The binder covers a mixed surface on the protein component of ribonuclease P from Croceimicrobium: one side of a short helix, the largely hydrophobic strands beside it, and a loop rich in lysine and arginine. It is a nanobody of 125 residues that reaches this surface with all three CDRs, chiefly CDR3. All structures and binding effects described here come from computation, and none has been observed in an experiment.

Target sequence: MDQSFPQNERLKSPQRISEIYTSGTKLKHSFFLLFYLAGEEEQSRIAFAVPKRKIASAVGRNRIKRKLREIYRLHKEALPQEAPQDFILLYLGAADADYQKLEKAYLKLWEKWHNAPKV

Starting nanobody: QVQLVETGGGLVQTGGSLRLSCKASGRGFVIIAMGWFRQAPGKERDFVAKIMWYGNDTTYADSVKGRFTISRDNASNMVYLLMNNLKPEDTAVYYCAAEAFDISYPDIDNLEEYWGQGTQVTVSS

This is the structural model for those sequences.
Amino acid sequence: MDQSFPQNERLKSPQRISEIYTSGTKLKHSFFLLFYLAGEEEQSRIAFAVPKRKIASAVGRNRIKRKLREIYRLHKEALPQEAPQDFILLYLGAADADYQKLEKAYLKLWEKWHNAPKV
Amino acid sequence: QVQLVETGGGLVQTGGSLRLSCKASGRGFVIIAMGWFRQAPGKERDFVAKIMWYGNDTTYADSVKGRFTISRDNASNMVYLLMNNLKPEDTAVYYCAAEAFDISYPDIDNLEEYWGQGTQVTVSS
Repeated sequence: MDQSFPQNERLKSPQRISEIYTSGTKLKHSFFLLFYLAGEEEQSRIAFAVPKRKIASAVGRNRIKRKLREIYRLHKEALPQEAPQDFILLYLGAADADYQKLEKAYLKLWEKWHNAPKV
Repeated sequence: QVQLVETGGGLVQTGGSLRLSCKASGRGFVIIAMGWFRQAPGKERDFVAKIMWYGNDTTYADSVKGRFTISRDNASNMVYLLMNNLKPEDTAVYYCAAEAFDISYPDIDNLEEYWGQGTQVTVSS
């Protein structure tokens, strides 16, 4: 089972991030808001957003991002396996969310994604 | 960036109703949530209601539950507060607030808070 997060799975382009925020489809679950568009590459890509306004501490934001990256690495099969997508996963919760709460909400988000009406 | 303009305030009798509106305008922003706060003279600004711009999540202060309803129209960038069964203690300046990304500066983590100038609501006995 591939549990890495290589560069080709990472969404980094500022221009693409802006486009996804502006034009992406939105899906809300718990403290997550997912933005997505059809992928520009053969491989799906994801970025994790942890707003400074919600978590002022850089250490706190980095802790959440590390937990989310680990959850992603361990649960890649939860994401769409067919047509490539570009995702931004926005975290709107508190700095002290534990790993189990993050993991449960994350998996439920993708379950909702798979059950959402197709465009 | 985003500018918020409230309308619909005024004078109303106890037991009456008002509907506040707030329009978000400008370029290069993506709204995540909008809401209402209020400030009576000599008091701190208090939370009233919040609506997530995506999904169905709403939150109300205990003092307004059952009397106030927040709603939105994403196409027009409008948020509304329907205030029923108004009481003198609801007298305040009501402020519209928004949480939004400014996509002119595409920092994935940069969610900002924006405020309107407020609209007066006065509930007479």

Residues are numbered sequentially along each chain, with no antibody numbering scheme. Each variant is built on the incumbent, meaning the best design so far, and is compared with it.

The first variant is D57E, in CDR2, where the aspartate forms a salt bridge with the target's K28. Predicted affinity is essentially unchanged, and the starting design remains the incumbent. Glutamate makes the same bridge, probably because the flexible lysine can accommodate an acid that is one carbon longer.

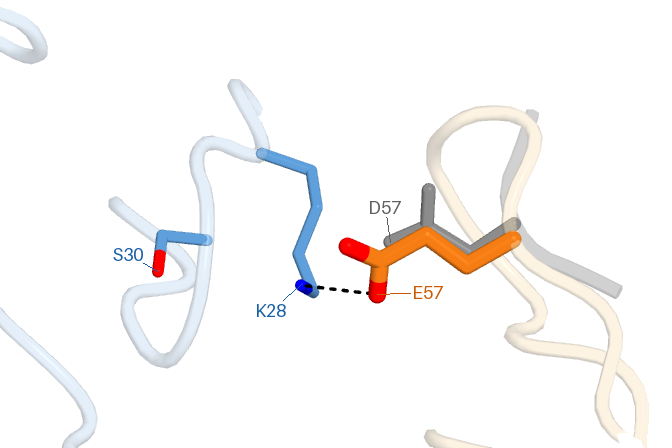
D57E near target residues K28 and S30, with the old side chain in gray, the new one in orange and the target's residues in blue. Here and below, any dashes link polar atoms that lie close in one sampled model; the discussion ignores those that don't recur across predictions.

L111Y replaces a CDR3 leucine that rests against P51 in the target's basic loop. Predicted binding is much weaker, and the swap is dropped. Tyrosine still meets P51 and also reaches the target's R53 and K54, so the wider contact brings no benefit. The large, rigid ring may fit poorly against this loop, although the contacts alone do not explain the loss.

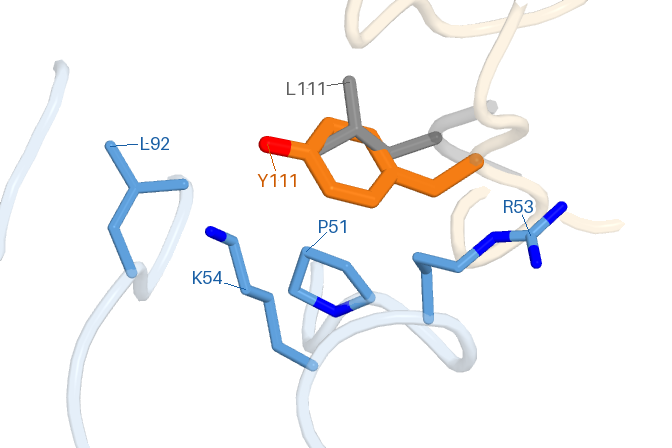
L111Y with target residues P51, R53, K54 and L92.

I108T changes a CDR3 isoleucine that sits among the target's I17, Y21, A47, A49 and I88 and makes a backbone hydrogen bond to Y21. The predicted effect is negative, so isoleucine stays. Threonine keeps only I17 and A49, and the nearby salt bridge from the binder's D107 to the target's K52 also disappears. A smaller, polar side chain probably leaves this hydrophobic pocket between helix and strands underfilled.

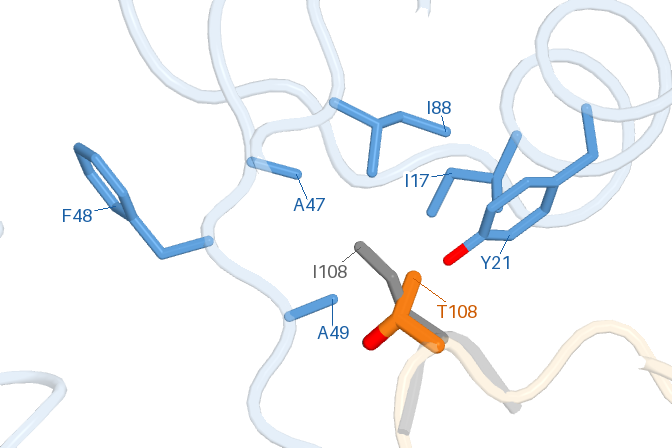
I108T among target residues I17, Y21, A47, F48, A49 and I88.

I32L/P106D combines a swap in CDR1, where isoleucine touches the target's L92, with one in CDR3, where proline lies against the target's P14. The pair is predicted to be very harmful and is discarded. No reliable pose emerges, so there are no new contacts to read. Losing proline's rigidity could unsettle CDR3, but this variant cannot separate that from the change in CDR1.

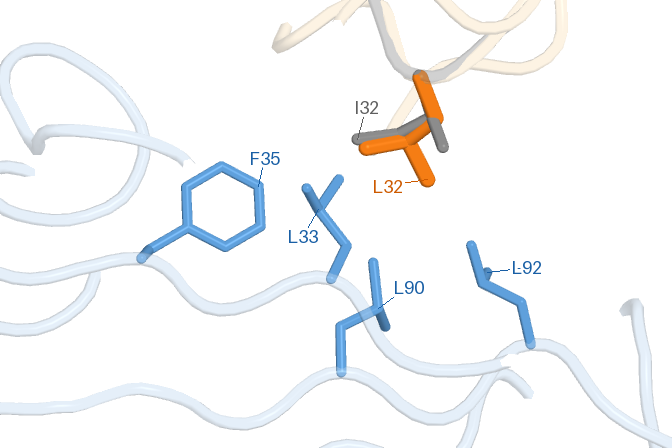
I32L, with the variant laid onto the earlier design's pose, beside target residues L33, F35, L90 and L92.

In I32R/F101W, the isoleucine next to the target's L92 becomes arginine, and the CDR3 phenylalanine that contacts the target's Y21 and L90 becomes tryptophan. Predicted affinity is far lower, and the incumbent stands. The model again cannot place the nanobody with confidence. A positive charge against hydrophobic residues and a bulkier ring between helix and strand are both plausible causes, and neither is isolated.

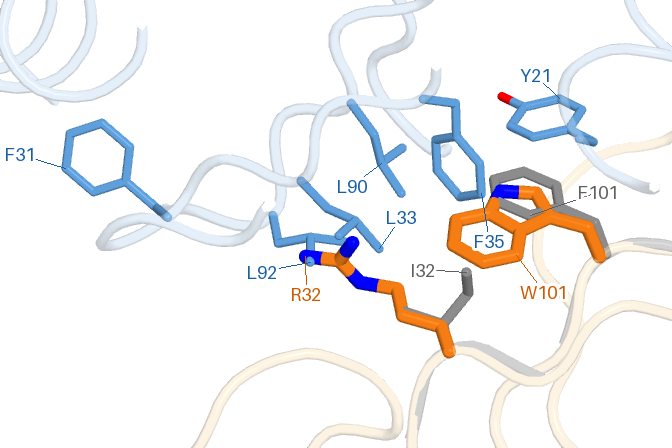
I32R and F101W, with the variant laid onto the earlier design's pose, among target residues Y21, F31, L33, F35, L90 and L92.

I103F alters a CDR3 isoleucine that leans on T22 of the target's helix. This variant is predicted to bind more weakly and is set aside. Phenylalanine spreads over the target's S18, Y21 and T22. With small hydroxyl-bearing residues on either side, that stretch of helix may offer little reward for a large hydrophobic ring.

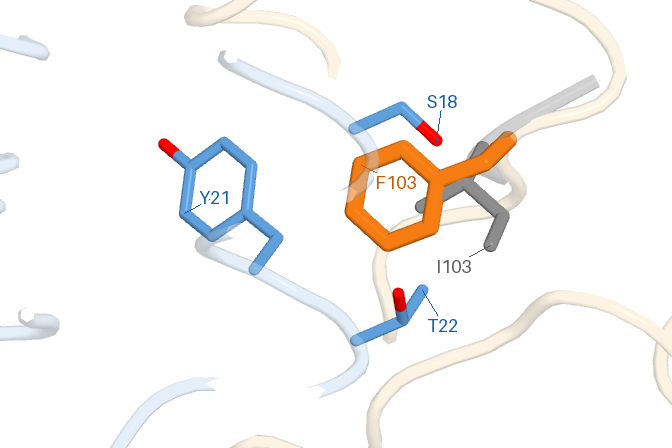
I103F against target residues S18, Y21 and T22.

I32L on its own changes only the branching of the CDR1 side chain that touches the target's L92. The swap is predicted to be harmful and is not kept. Leucine contacts both L90 and L92 on the target. Elsewhere, the binder's L111 picks up the target's R53 while the binder's I103 loses the target's T22, which suggests that the new shape shifts the whole nanobody a little. The loss is smaller than with I32L/P106D, so P106D probably added to the damage there.

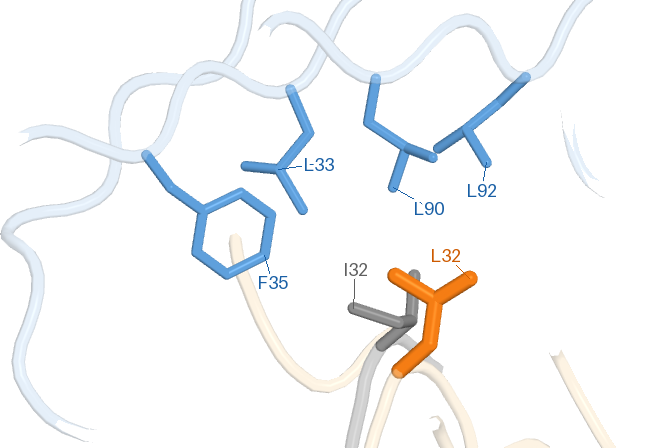
I32L next to target residues L33, F35, L90 and L92.

K50E/Y54M makes two swaps in CDR2. The binder's K50 sits close to a like charge, the target's K54, and the binder's Y54 lies on the target's K26 and L33. The predicted effect is strongly negative, and both swaps are dropped. Glutamate finds no stable partner, so the charge reversal yields no salt bridge, while methionine touches the same residues as tyrosine. In CDR3, D107 loses its salt bridge and D109 its backbone hydrogen bond, both to the target's K52. The disturbance thus seems to spread beyond CDR2, though either swap could be responsible.

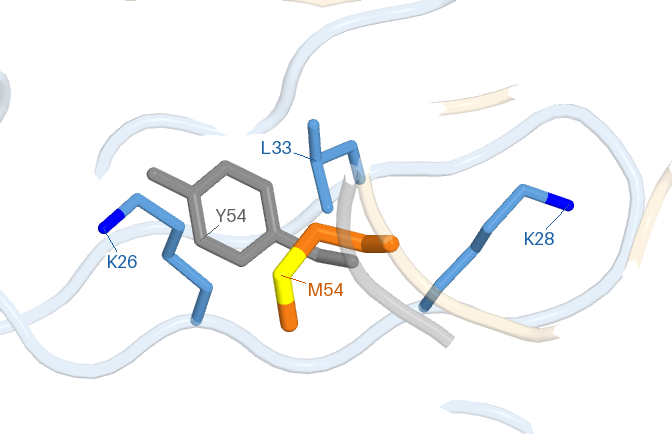
Y54M with target residues K26, K28 and L33.

I103T/E112R replaces the CDR3 isoleucine on the target's T22, along with a glutamate that only grazes the target's R53. Predicted binding is stronger, and this variant becomes the incumbent. T103 makes a backbone hydrogen bond to the target's S18, R112 remains at the fringe of R53, and the binder's V30 gains contact with the target's F35. A small polar residue may let CDR3 settle against the helix, which would fit the result for I103F. The gain nevertheless belongs to the pair, since neither swap is tested alone.

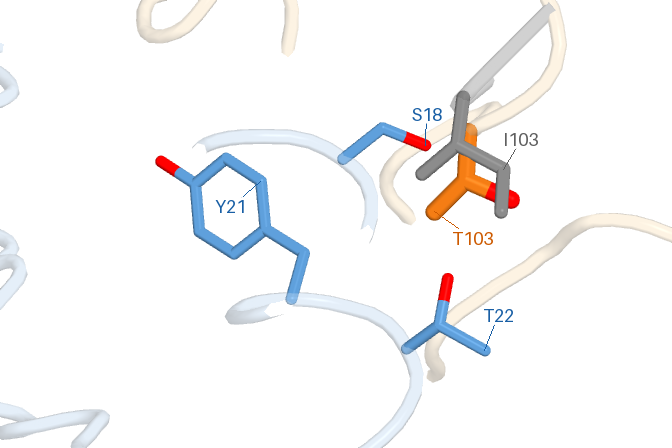
I103T beside target residues S18, Y21 and T22.

P106D/E113D changes the CDR3 proline, which now touches the target's P14 and S18, and shortens a glutamate that lies along the target's R53 and forms a salt bridge with it. The variant is predicted to bind much more weakly and is rejected. D113 keeps the bridge, but D106 touches only P14, and the binder's E99 no longer packs against R53. Both variants containing P106D fare very poorly in the predictions, which hints that the loop needs proline's constraint, although that swap never appears alone.

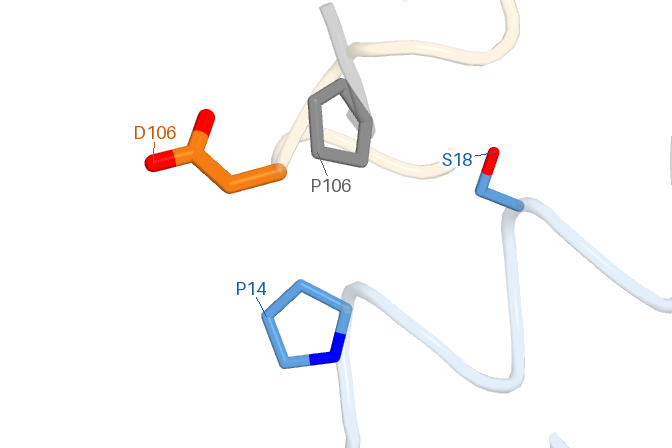
P106D near target residues P14 and S18.

Y54K/R112K puts lysine in place of the CDR2 tyrosine on the target's K26 and L33, and of the CDR3 arginine at the edge of the target's R53. Predicted affinity is much lower, so the incumbent is unchanged. The complex has no dependable pose. Y54K is the likelier cause on chemical grounds, because it removes an aromatic surface and brings a positive charge near the target's K26 and K28, whereas R112K conserves the charge at a marginal position.

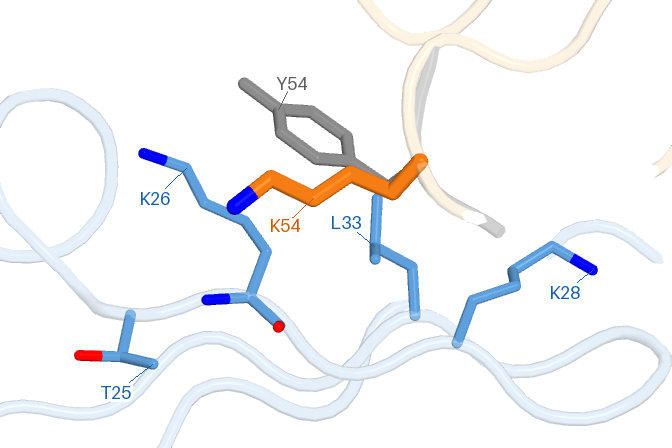
Y54K, with the variant laid onto the earlier design's pose, near target residues T25, K26, K28 and L33.

I32V/Y54F trims a methyl group from the CDR1 residue on the target's L92 and removes the hydroxyl from the CDR2 residue on the target's K26 and L33. Predicted binding is weaker, and neither swap is carried forward. Valine touches the target's L33 as well as L92, and phenylalanine keeps the tyrosine's partners. The contacts give no clear reason for the loss, but at least one of these positions seems sensitive to very small changes.

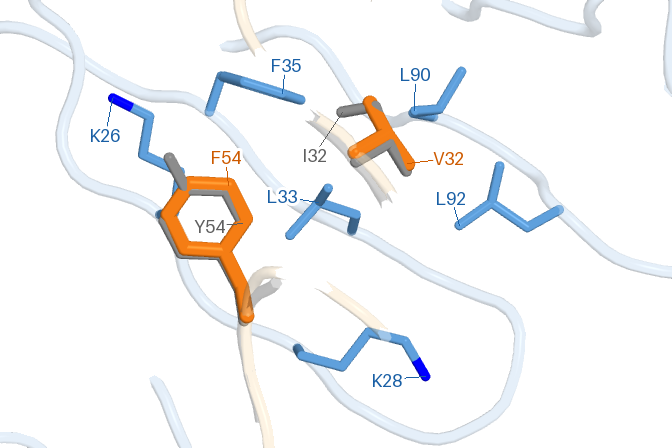
I32V and Y54F among target residues K26, K28, L33, F35, L90 and L92.

F101I exchanges the CDR3 ring that contacts the target's Y21 and L90 for a branched aliphatic side chain. The swap is predicted to be helpful and joins I103T/E112R in the new incumbent. I101 keeps Y21 but gives up L90, and the binder's L111 gains the target's K54. Meanwhile, the binder's P106 leaves the target's P14, and the binder's D109 loses its backbone-to-backbone hydrogen bond with the target's K52. These contacts do not account for the gain by themselves, but a smaller side chain may let CDR3 seat more comfortably.

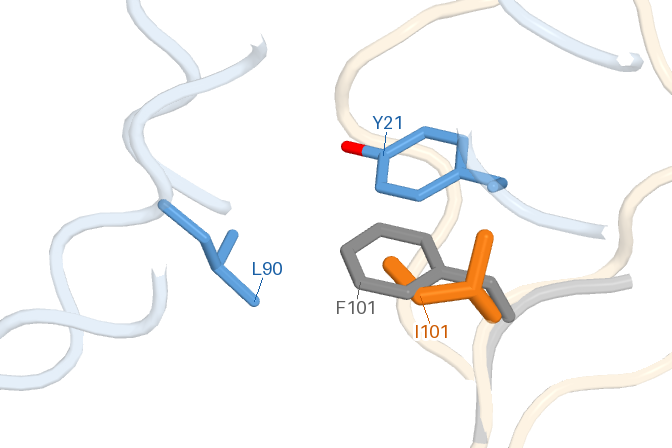
F101I with target residues Y21 and L90.

Y105I/E113G changes two CDR3 residues: a tyrosine with no persistent target contact, and the glutamate that forms a salt bridge with the target's R53. Predicted affinity is higher, and the variant takes over as the incumbent. I105 likewise has no lasting contact, G113 only brushes R53, and the binder's I101 now reaches the target's F35. The lost bridge is therefore dispensable in this setting, perhaps because the binder's E99 still pairs with R53. The benefit may come from a change in loop shape and cannot be assigned to either swap.

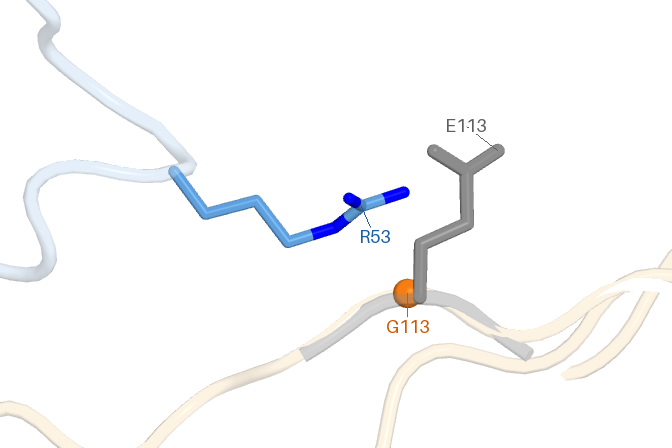
E113G beside target residue R53.

E99D/I101L shortens the CDR3 glutamate that bridges to the target's R53 and K54, and alters the branching of the residue on the target's Y21 and F35. The pair is predicted to be harmless but no improvement, so the incumbent stays. D99 keeps R53 and loses K54, consistent with its shorter reach. L101 has the same partners as isoleucine, and the binder's I108 gains packing against the target's Y21. The two swaps may each matter little, or their effects may cancel.

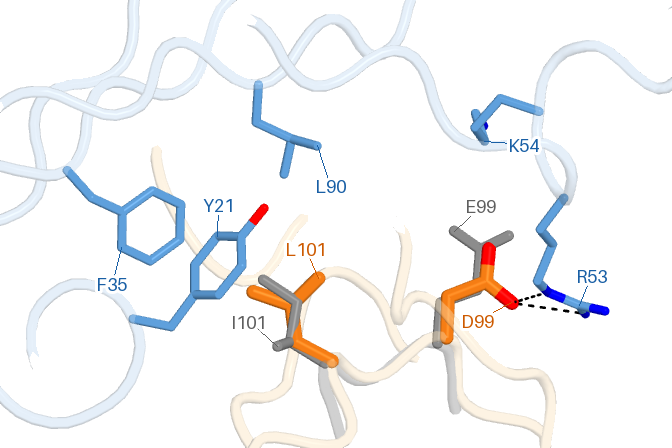
I101L and E99D among target residues Y21, F35, R53, K54 and L90.

The best design overall carries F101I/I103T/Y105I/E112R/E113G, all in CDR3. It is predicted to bind far more tightly than the starting nanobody, and its interface is modelled with confidence.

Final nanobody: QVQLVETGGGLVQTGGSLRLSCKASGRGFVIIAMGWFRQAPGKERDFVAKIMWYGNDTTYADSVKGRFTISRDNASNMVYLLMNNLKPEDTAVYYCAAEAIDTSIPDIDNLRGYWGQGTQVTVSS

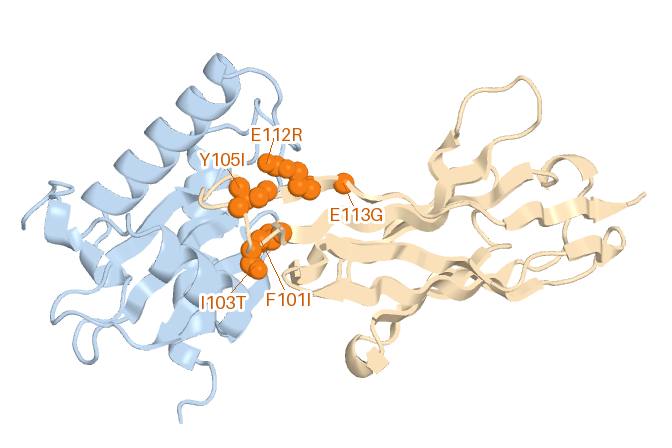
The whole final complex, with the target in pale blue, the binder in pale orange and the side chains that differ from the start as orange spheres.

Against this target, the predictions favor hydrophobic side chains of the right size, flanked by acids that meet its basic residues. Binder position 108 needs a nonpolar residue such as isoleucine to fill the pocket formed by the target's I17, A47, A49 and I88, with its backbone bonded to Y21. Binder position 101 does best with a medium aliphatic residue against the target's Y21 and F35, and position 103 with a small one such as threonine near the target's S18, although that evidence comes from a paired swap. Leucine is preferred at binder position 111, on the target's P51, R53 and K54. The binder's I32, Y54 and P106 are best left alone, since every variant that changes them has weaker predicted binding.

The favored design keeps an acid at binder position 57 for the target's K28 and another at 99 for the target's R53, and both aspartate and glutamate appear acceptable. The acid at binder position 113 can be spared. The predictions argue against aromatic rings at binder positions 103 and 111 and a small polar residue at 108, and, less certainly, against new charges at 32, 54 and 106 or a charge reversal at 50. They also caution against choosing a side chain just because it touches more of the target.